Interviewer: The target is an Abi family protein from Prevotellaceae, possibly one domain of it: MDYDKQPINVDEQVALLQNRGLVIEDIATAKLQLRNISYFRIASYLRYMEEDRQFHHYKLGSTFEQAIDLYLFDKELRQLIFKAIQDIEISLRTKMIQIFSMEHGAFWFTNLSHSFLSCNS

The starting binder is a nanobody: QVQLVESGGGLVQAGGSLRLSCTASGRTIDNYDVAWFRQAPGKEREFLATVRPIGGRTYYMDSVKGRFTISRDKGKNTVYLQMDSLKPEDTAVYYCTAADGMDSDKLYWGQGTQVTVSS

Computed backbone of the complex, before any changes:
């Protein structure tokens, strides 16, 4: 049986991170960010700053703000990639329709009409 | 489960020294990160220092670096905070905390010990 970690309140999360050696420069902001983004999502980025993967000890001088910066960078990068993929898909769809129209002229129009009417979906 | 008990607090004159002890029961804290926090009246809880289980490496906040020393008494299930050159600003309730680094996000707290530094 897998044992899931139990969430602790935000005040305890801050203390836990500090206990493990993480510097938190602005505690009030960090608490707000933990509430809005979630501890578990931020923890994924904190792993890059761990000194020992078996123990959750952070490299000396690591900051909570560095983890937030990594989260925001990764989030923005994913949004840019997703937008670029959408633009490529739209362009490809447009060109395929244009090529079909030029190659099939009236004939493809006639055949598509019969197929469309018989498919009814 | 882990129970933490702080001791060694009290009244001391400025420039004096105290040694706080944090003794664990229920389980050994040899594999735990142990830290000291303090909270003065009307102020937010302040992290002071931590000691790691492996290698005994320590980390201190600048406000106490050079004056406070955290150490582990391996095998006695106890962590100390040696506080030297005490100032009235060090007056607070001091808390010991322990975090299991292996597989739990659970943080254990002691009940605290009062330190009062008179001018």
């Amino acid at each position: 049986m897998d044992y899931d970690k139990q969430p602790i309140n935000v005040d305890e999360q801050v203390a836990l991170l500090q206990n493990r050696g993480l510097v938190i420069e602005d505690i009030a902001t960090a608490k707000l960010q933990l509430r809005n983004i979630s501890y578990f999502r931020i923890a994924s980025y904190l792993r890059y700053m761990e000194e020992d993967r078996q123990f959750h000890h952070y490299k000396l001088g690591s900051t909570f703000e560095q983890a937030i910066d990594l989260y925001l960078f990764d989030k923005e990068l994913r949004q840019l990639i997703f937008k670029a993929i959408q633009d490529i898909e739209i362009s490809l769809r447009t060109k395929m329709i244009q090529i079909f129209s030029m190659e099939h002229g009236a004939f493809w129009f006639t055949n598509l009409s019969h197929s469309f009417l018989s498919c009814n979906s | 489960q882990v129970q933490l008990v702080e001791s060694g607090g009290g009244l001391v004159q400025a420039g004096g020294s105290l040694r706080l002890s944090c003794t664990a029961s229920g389980r050994t804290i040899d594999n735990y990160d142990v830290a000291w926090f303090r909270q003065a009246p009307g102020k937010e809880r302040e992290f002071l220092a931590t000691v790691r289980p492996i290698g005994g490496r320590t980390y201190y906040m600048d406000s106490v670096k050079g004056r406070f020393t955290i150490s582990r008494d391996k095998g006695k299930n106890t962590v100390y905070l040696q506080m030297d050159s005490l100032k009235p600003e060090d007056t607070a309730v001091y808390y010991c905390t322990a975090a299991d680094g292996m597989d739990s996000d659970k943080l254990y707290w002691g009940q605290g010990t009062q330190v009062t530094v008179s001018s």

Where do they meet?

Designer: At a helical stretch of the target around A15, L16, N19 and R20, and a loop carrying E51, F55 and H57. Numbering is sequential along each chain, with no antibody scheme. All structures and binding effects here are model predictions, and experiments might show otherwise.

Interviewer: Is D33G+V34Y, in the binder's CDR1, favourable for binding?

Designer: Neutral, by prediction. Glycine gives up D33's hydrogen bond and packing with target H57, while residue 34 only grazes target N19 either way. CDR3 also loses backbone bonds to target R20 and H56. The contacts don't explain why this costs so little. The starting design remains the current lead.

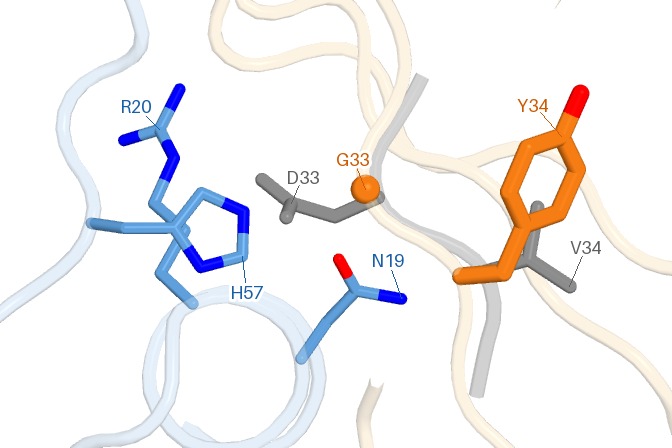
D33G+V34Y near target N19, R20 and H57, with old side chains gray, new ones orange and target residues blue. The close-ups each come from a single predicted structure, whose polar contacts are dashed; the text counts only contacts that most of the models share.

Interviewer: How would you rate D33G+A35N+M102T?

Designer: Very harmful, most likely, with no reliable pose predicted. Binder A35 had rested against target N19, and M102, in CDR3, against target Q54 and F55. Since D33G was tolerated before, suspicion falls on the other two. Asparagine may crowd the space alanine fits.

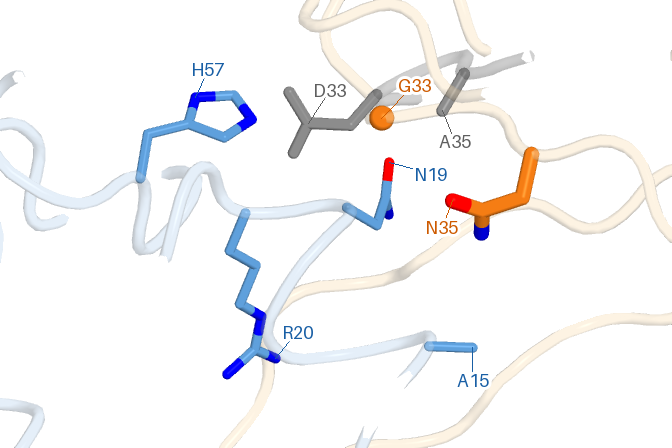
D33G+A35N beside target A15, N19, R20 and H57.

Interviewer: Which binds more strongly, G55D+T97L+S104D or the current lead?

Designer: The variant is predicted to, and it takes over with all three changes. In CDR3, D104 replaces a backbone hydrogen bond to target R20 with a salt bridge, a natural pairing of opposite charges. L97 trades threonine's hydrogen bond to target N19 for packing on A15 and N19. Binder residue 55, in CDR2, has no lasting contact either way. The credit can't be divided.

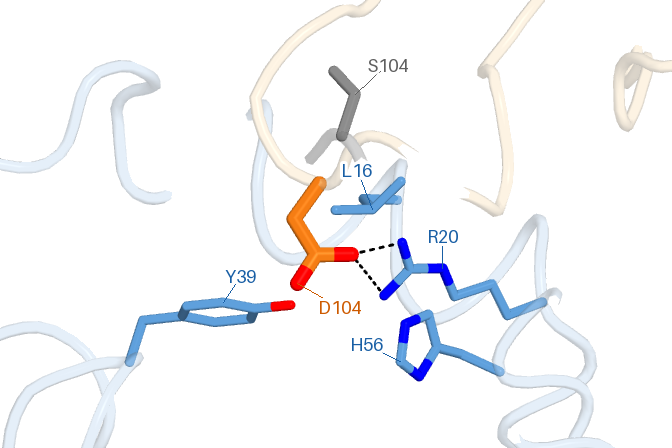
S104D among target L16, R20, Y39 and H56.

Interviewer: Is R57Y+L107N favourable?

Designer: No, it is predicted to be strongly unfavourable, and no convincing complex emerges. Binder R57, in CDR2, had a salt bridge to target E51 that tyrosine cannot make. L107, in CDR3, lay against target E12 and L16, where polar asparagine may be a poor substitute.

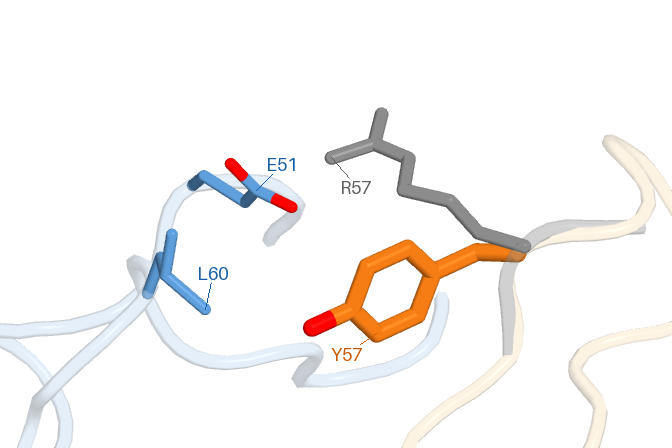
R57Y overlaid on the earlier pose, near target E51 and L60.

Interviewer: How do you rate D33Y+L97T?

Designer: Beneficial, by prediction, so both changes enter the current lead. Binder D33 touched target N19 and H57. Tyrosine reaches further, packing against N19, R20 and H57 and hydrogen bonding to the target backbone at F55, H56 and H57. T97 recovers its bond to N19. Tying helix to loop with one ring plausibly drives the gain, though the tyrosine isn't tested alone.

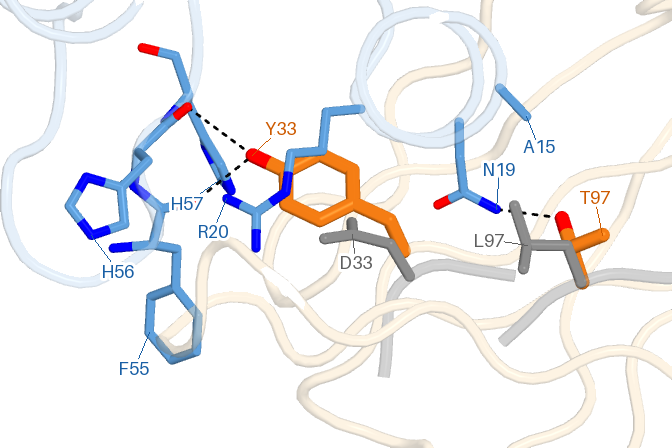
D33Y+L97T with target A15, N19, R20, F55, H56 and H57.

Interviewer: Rank D100N+D105V+L107R, all in CDR3, against the current lead.

Designer: The lead is far stronger in the predictions, which cannot place the variant reliably. Binder D100 bonded to target R20 through its backbone, D105 only skirted the target, and L107 covered target A15, L16 and N19. Removing two acids and adding arginine near the positive R20 could be costly, as could burying a charge where leucine sat.

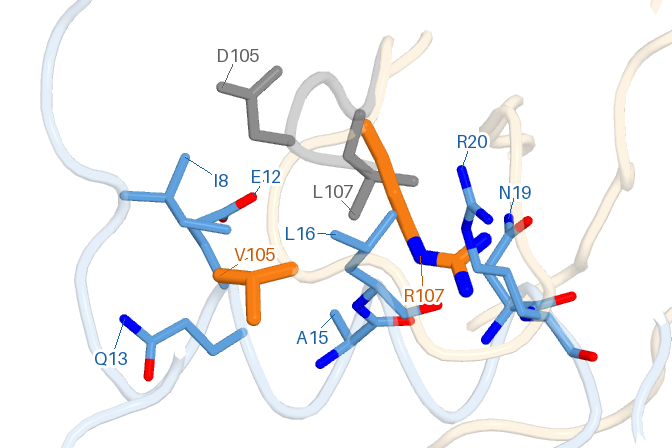
D105V+L107R overlaid on the earlier pose, near target A15, L16, N19 and R20.

Interviewer: Does R52E+A99G favour binding?

Designer: No, the prediction is much worse, without a dependable pose. Binder R52, in CDR2, paired with target E51, packed against H57 and bonded to Y58's backbone. Glutamate would face E51 with a like charge and probably be repelled. A99 had little contact, although glycine might loosen CDR3.

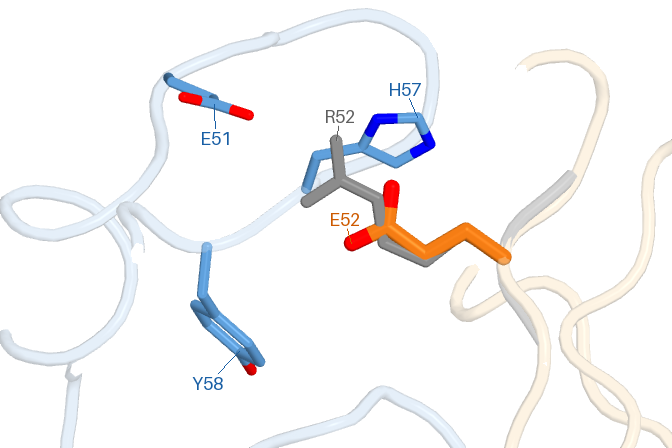
R52E overlaid on the earlier pose, beside target E51, H57 and Y58.

Interviewer: Your rating for T97I+L107Y?

Designer: Very harmful, most likely, as the modelled pose becomes uncertain. Isoleucine cannot make T97's hydrogen bond to target N19, but leucine was acceptable there earlier. That points tentatively to tyrosine being too bulky for L107's place against the target helix.

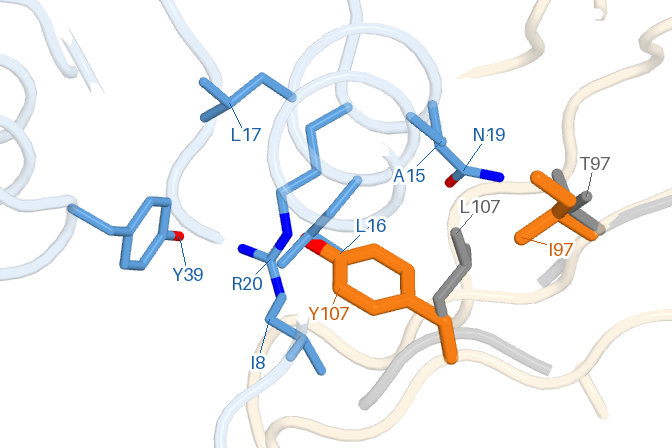
T97I+L107Y overlaid on the earlier pose, near target A15, L16, N19 and R20.

Interviewer: How does Y33L+I54L+D104A compare with the current lead?

Designer: The lead should bind far more strongly, and the variant has no trustworthy pose. Leucine lacks the hydroxyl that lets binder Y33 bond to the target loop, my main suspect. I54, in CDR2, had leaned on target F55, while D104 by now only brushes target R20.

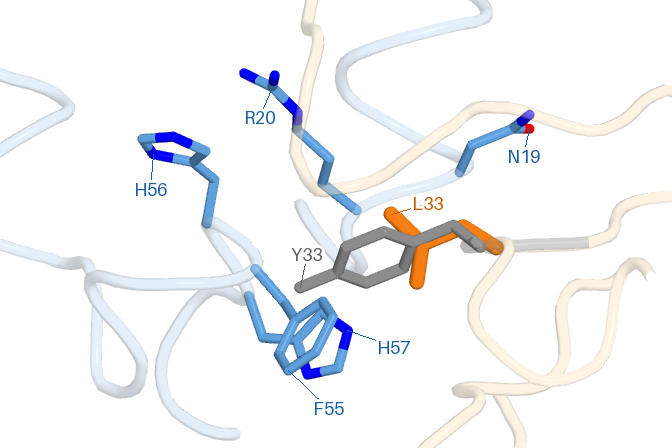
Y33L beside target N19, R20, F55, H56 and H57.

Interviewer: Is T50L+I54Y+G101L favourable?

Designer: No, it is predicted to be markedly unfavourable, with no settled binding position. Leucine cannot supply the hydrogen bond from binder T50, in CDR2, to target N19's backbone. The other changes add bulk beside target F55, which I54 touched and G101 grazed, so crowding is also possible.

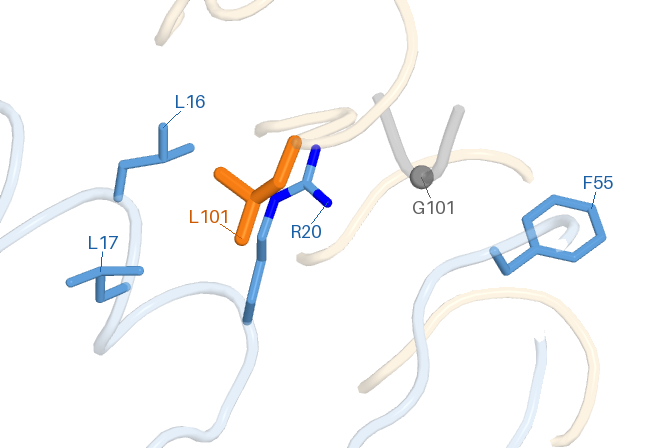
G101L overlaid on the earlier pose, near target L16, L17, R20 and F55.

Interviewer: Rate R52L+D104Q.

Designer: Very harmful, by prediction. Binder L52 still lies against target H57 but loses the salt bridge to E51 and the bond to Y58. Q104 gains a hydrogen bond and packing with target H56, apparently too little to compensate. This suggests position 52 needs more than hydrophobic contact.

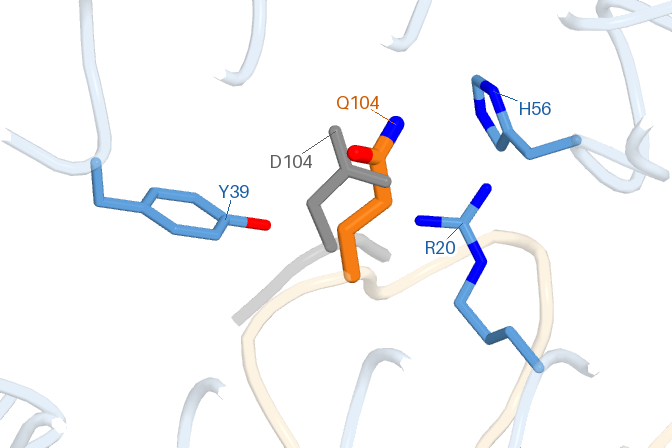
D104Q near target R20, Y39 and H56.

Interviewer: Which is stronger, D55E+D100E+G101F or the current lead?

Designer: The lead, by a wide predicted margin. Binder E55 stays peripheral, and E100 keeps the backbone bond to target R20. F101 adds packing on target Q54 and F55, but binder N31 and P53 lose touch with F55, and Y33 loses its bond to H57's backbone. The new ring may displace more useful contacts than it makes.

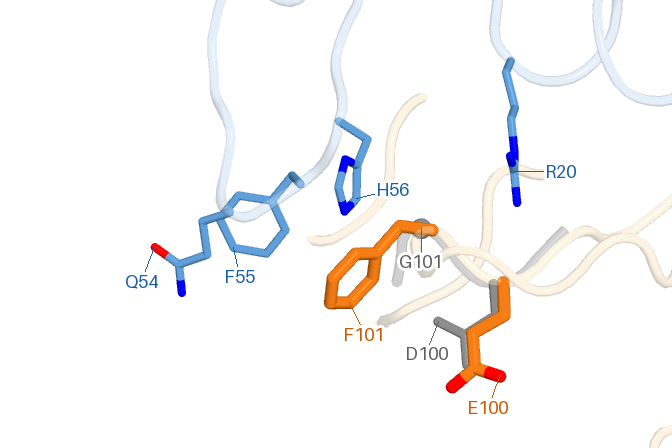
D100E+G101F with target R20, Q54, F55 and H56.

Interviewer: Is I54G+M102G favourable?

Designer: Yes, favourable in the predictions, and both glycines join the current lead. The binder gives up I54's packing on target F55 and M102's on Q54 and F55, plus R52's bond to Y58. In return, G102's backbone bonds to target R20, and binder D105 forms a salt bridge with R20 and packs against L16 and Y39. Less bulk perhaps lets CDR3 settle closer to the helix.

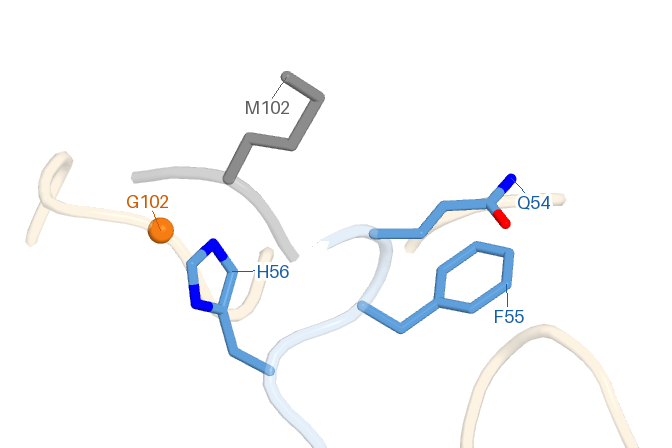
M102G beside target Q54, F55 and H56.

Interviewer: How would you rate Y33Q+G102Q?

Designer: Harmful, most likely. Binder Q33 keeps contact with target N19 and R20, but the modelled bonds to the backbone of F55, H56 and H57 vanish. Q102 loses glycine's bond to R20 and hardly reaches target Q54. Both losses could contribute.

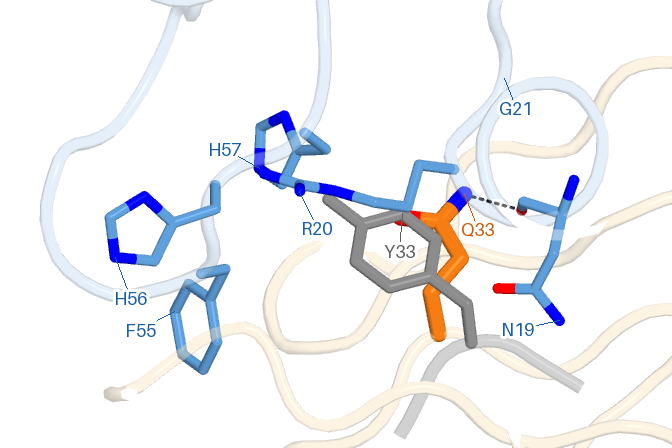
Y33Q near target N19, R20, F55, H56 and H57.

Interviewer: Rank Y33Q+P53I against the current lead.

Designer: The lead is expected to bind more strongly. Again Q33 holds the target helix and releases the loop. Binder P53, in CDR2, packed on target F55 and bonded to H57 through its backbone, whereas isoleucine makes no lasting contact. A regained salt bridge from binder R57 to target E51 doesn't rescue it.

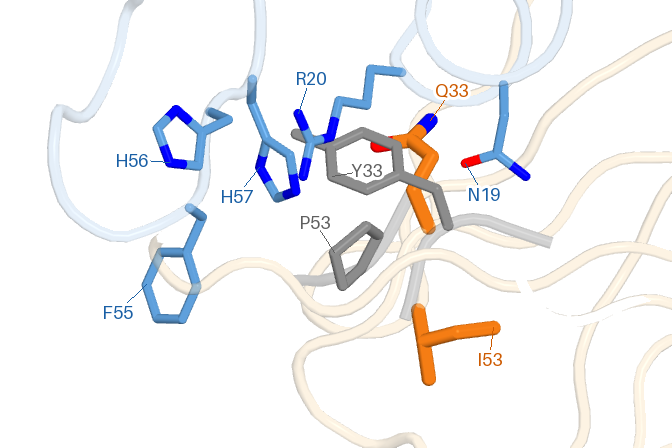
Y33Q+P53I with target N19, R20, F55, H56 and H57.

Interviewer: Does T97I+L107P favour binding?

Designer: No, it is predicted to be far worse, with no credible pose. Binder T97's bond to target N19 is again impossible. Proline is shorter than leucine and constrains the backbone, so it probably cannot cover target A15, L16 and N19 as L107 does.

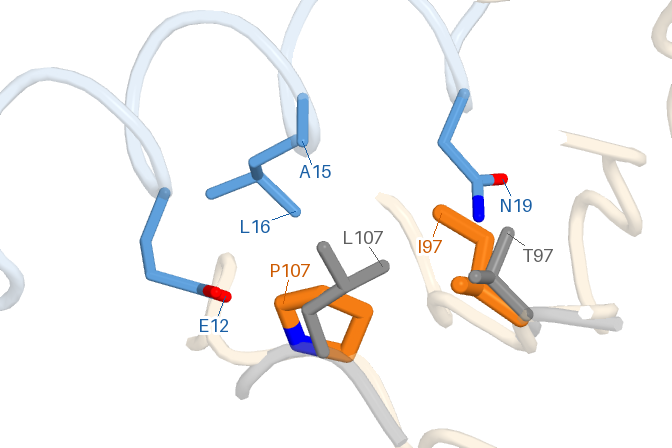
T97I+L107P overlaid on the earlier pose, near target E12, A15, L16 and N19.

Interviewer: What is your rating for T50S+D105Y?

Designer: Neutral, by prediction, so the current lead stays. Binder S50 touches target N19 without threonine's hydrogen bond. Y105 abandons aspartate's salt bridge to target R20 and its contacts with L16 and Y39, packing on F40 instead. Aromatic contact may offset those losses.

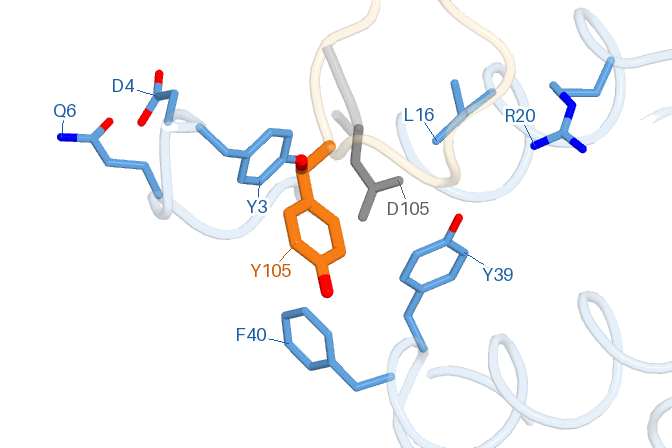
D105Y among target L16, R20, Y39 and F40.

Interviewer: How does A35H+R52Y+D103W rank against the current lead?

Designer: Far weaker in the predictions, which find no reliable arrangement. Histidine may overfill binder A35's spot against target N19. The other changes remove the charges behind R52's salt bridge to target E51 and, in CDR3, D103's to target R47. Any of these could be responsible.

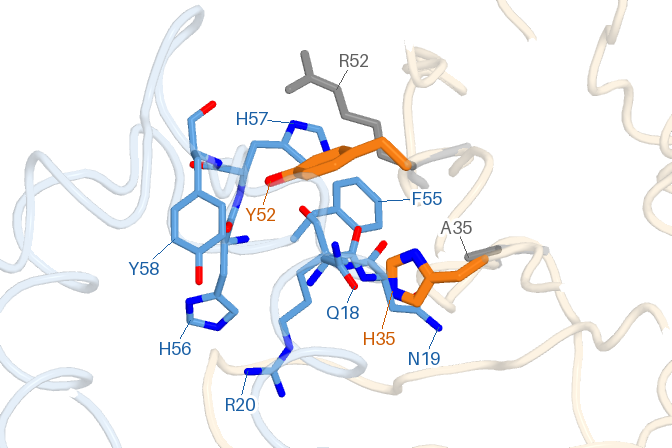
A35H+R52Y overlaid on the earlier pose, near target N19, R20, H57 and Y58.

Interviewer: Is Y33W+R57L favourable?

Designer: No, strongly unfavourable, by prediction. Binder W33 retains the packing on target N19, R20 and H57, but of the bonds to the loop backbone only that to F55 survives. R57 only grazed target L60, and leucine makes no stable contact. Binder R52 also loses its salt bridge to E51. An aromatic ring alone seems insufficient at 33.

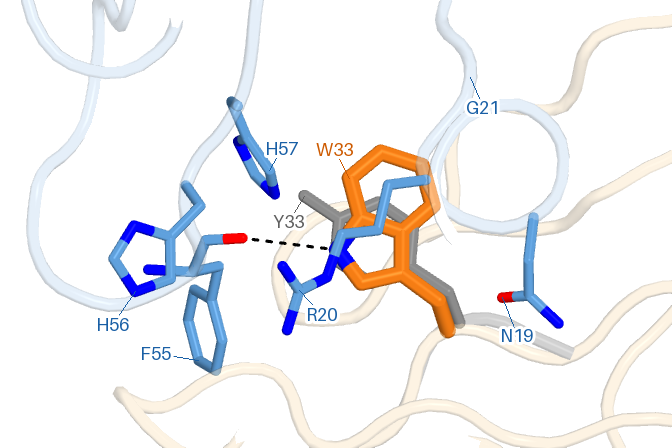
Y33W beside target N19, R20, F55, H56 and H57.

Interviewer: Which design comes out best overall?

Designer: The one carrying D33Y+I54G+G55D+M102G+S104D, with threonine restored at 97. It is predicted to bind far better than the start, with a confidently modelled interface: QVQLVESGGGLVQAGGSLRLSCTASGRTIDNYYVAWFRQAPGKEREFLATVRPGDGRTYYMDSVKGRFTISRDKGKNTVYLQMDSLKPEDTAVYYCTAADGGDDDKLYWGQGTQVTVSS

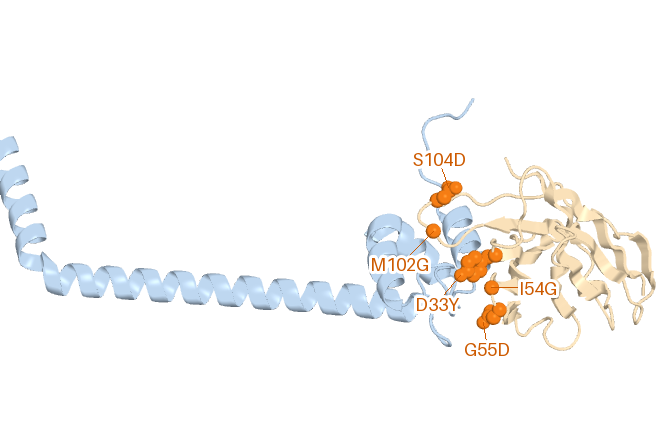
The final complex, with the target pale blue, the binder pale orange and side chains that differ from the start as orange spheres.

Interviewer: What does this target want from a binder?

Designer: The predictions favour tyrosine at binder position 33, spanning target N19 and R20 and the loop from F55 to H57, with P53 supporting it. They favour arginine at 52 opposite target E51, and leucine at 107 against the target helix, alongside framework F37 and W109. Around target N19, they favour compact residues such as A35, T50 and T97.

In CDR3 they favour glycines at 101 and 102 and an acidic stretch, with backbone bonds to target R20, D103 pairing with R47 and D105 with R20. Position 105 also appears to accept tyrosine, and 50 serine.

They argue against removing the positive charge at 52, replacing Y33 or L107, and adding bulk at 35 or 101. Every variant combines changes, so these preferences are inferences, firmest where several variants agree.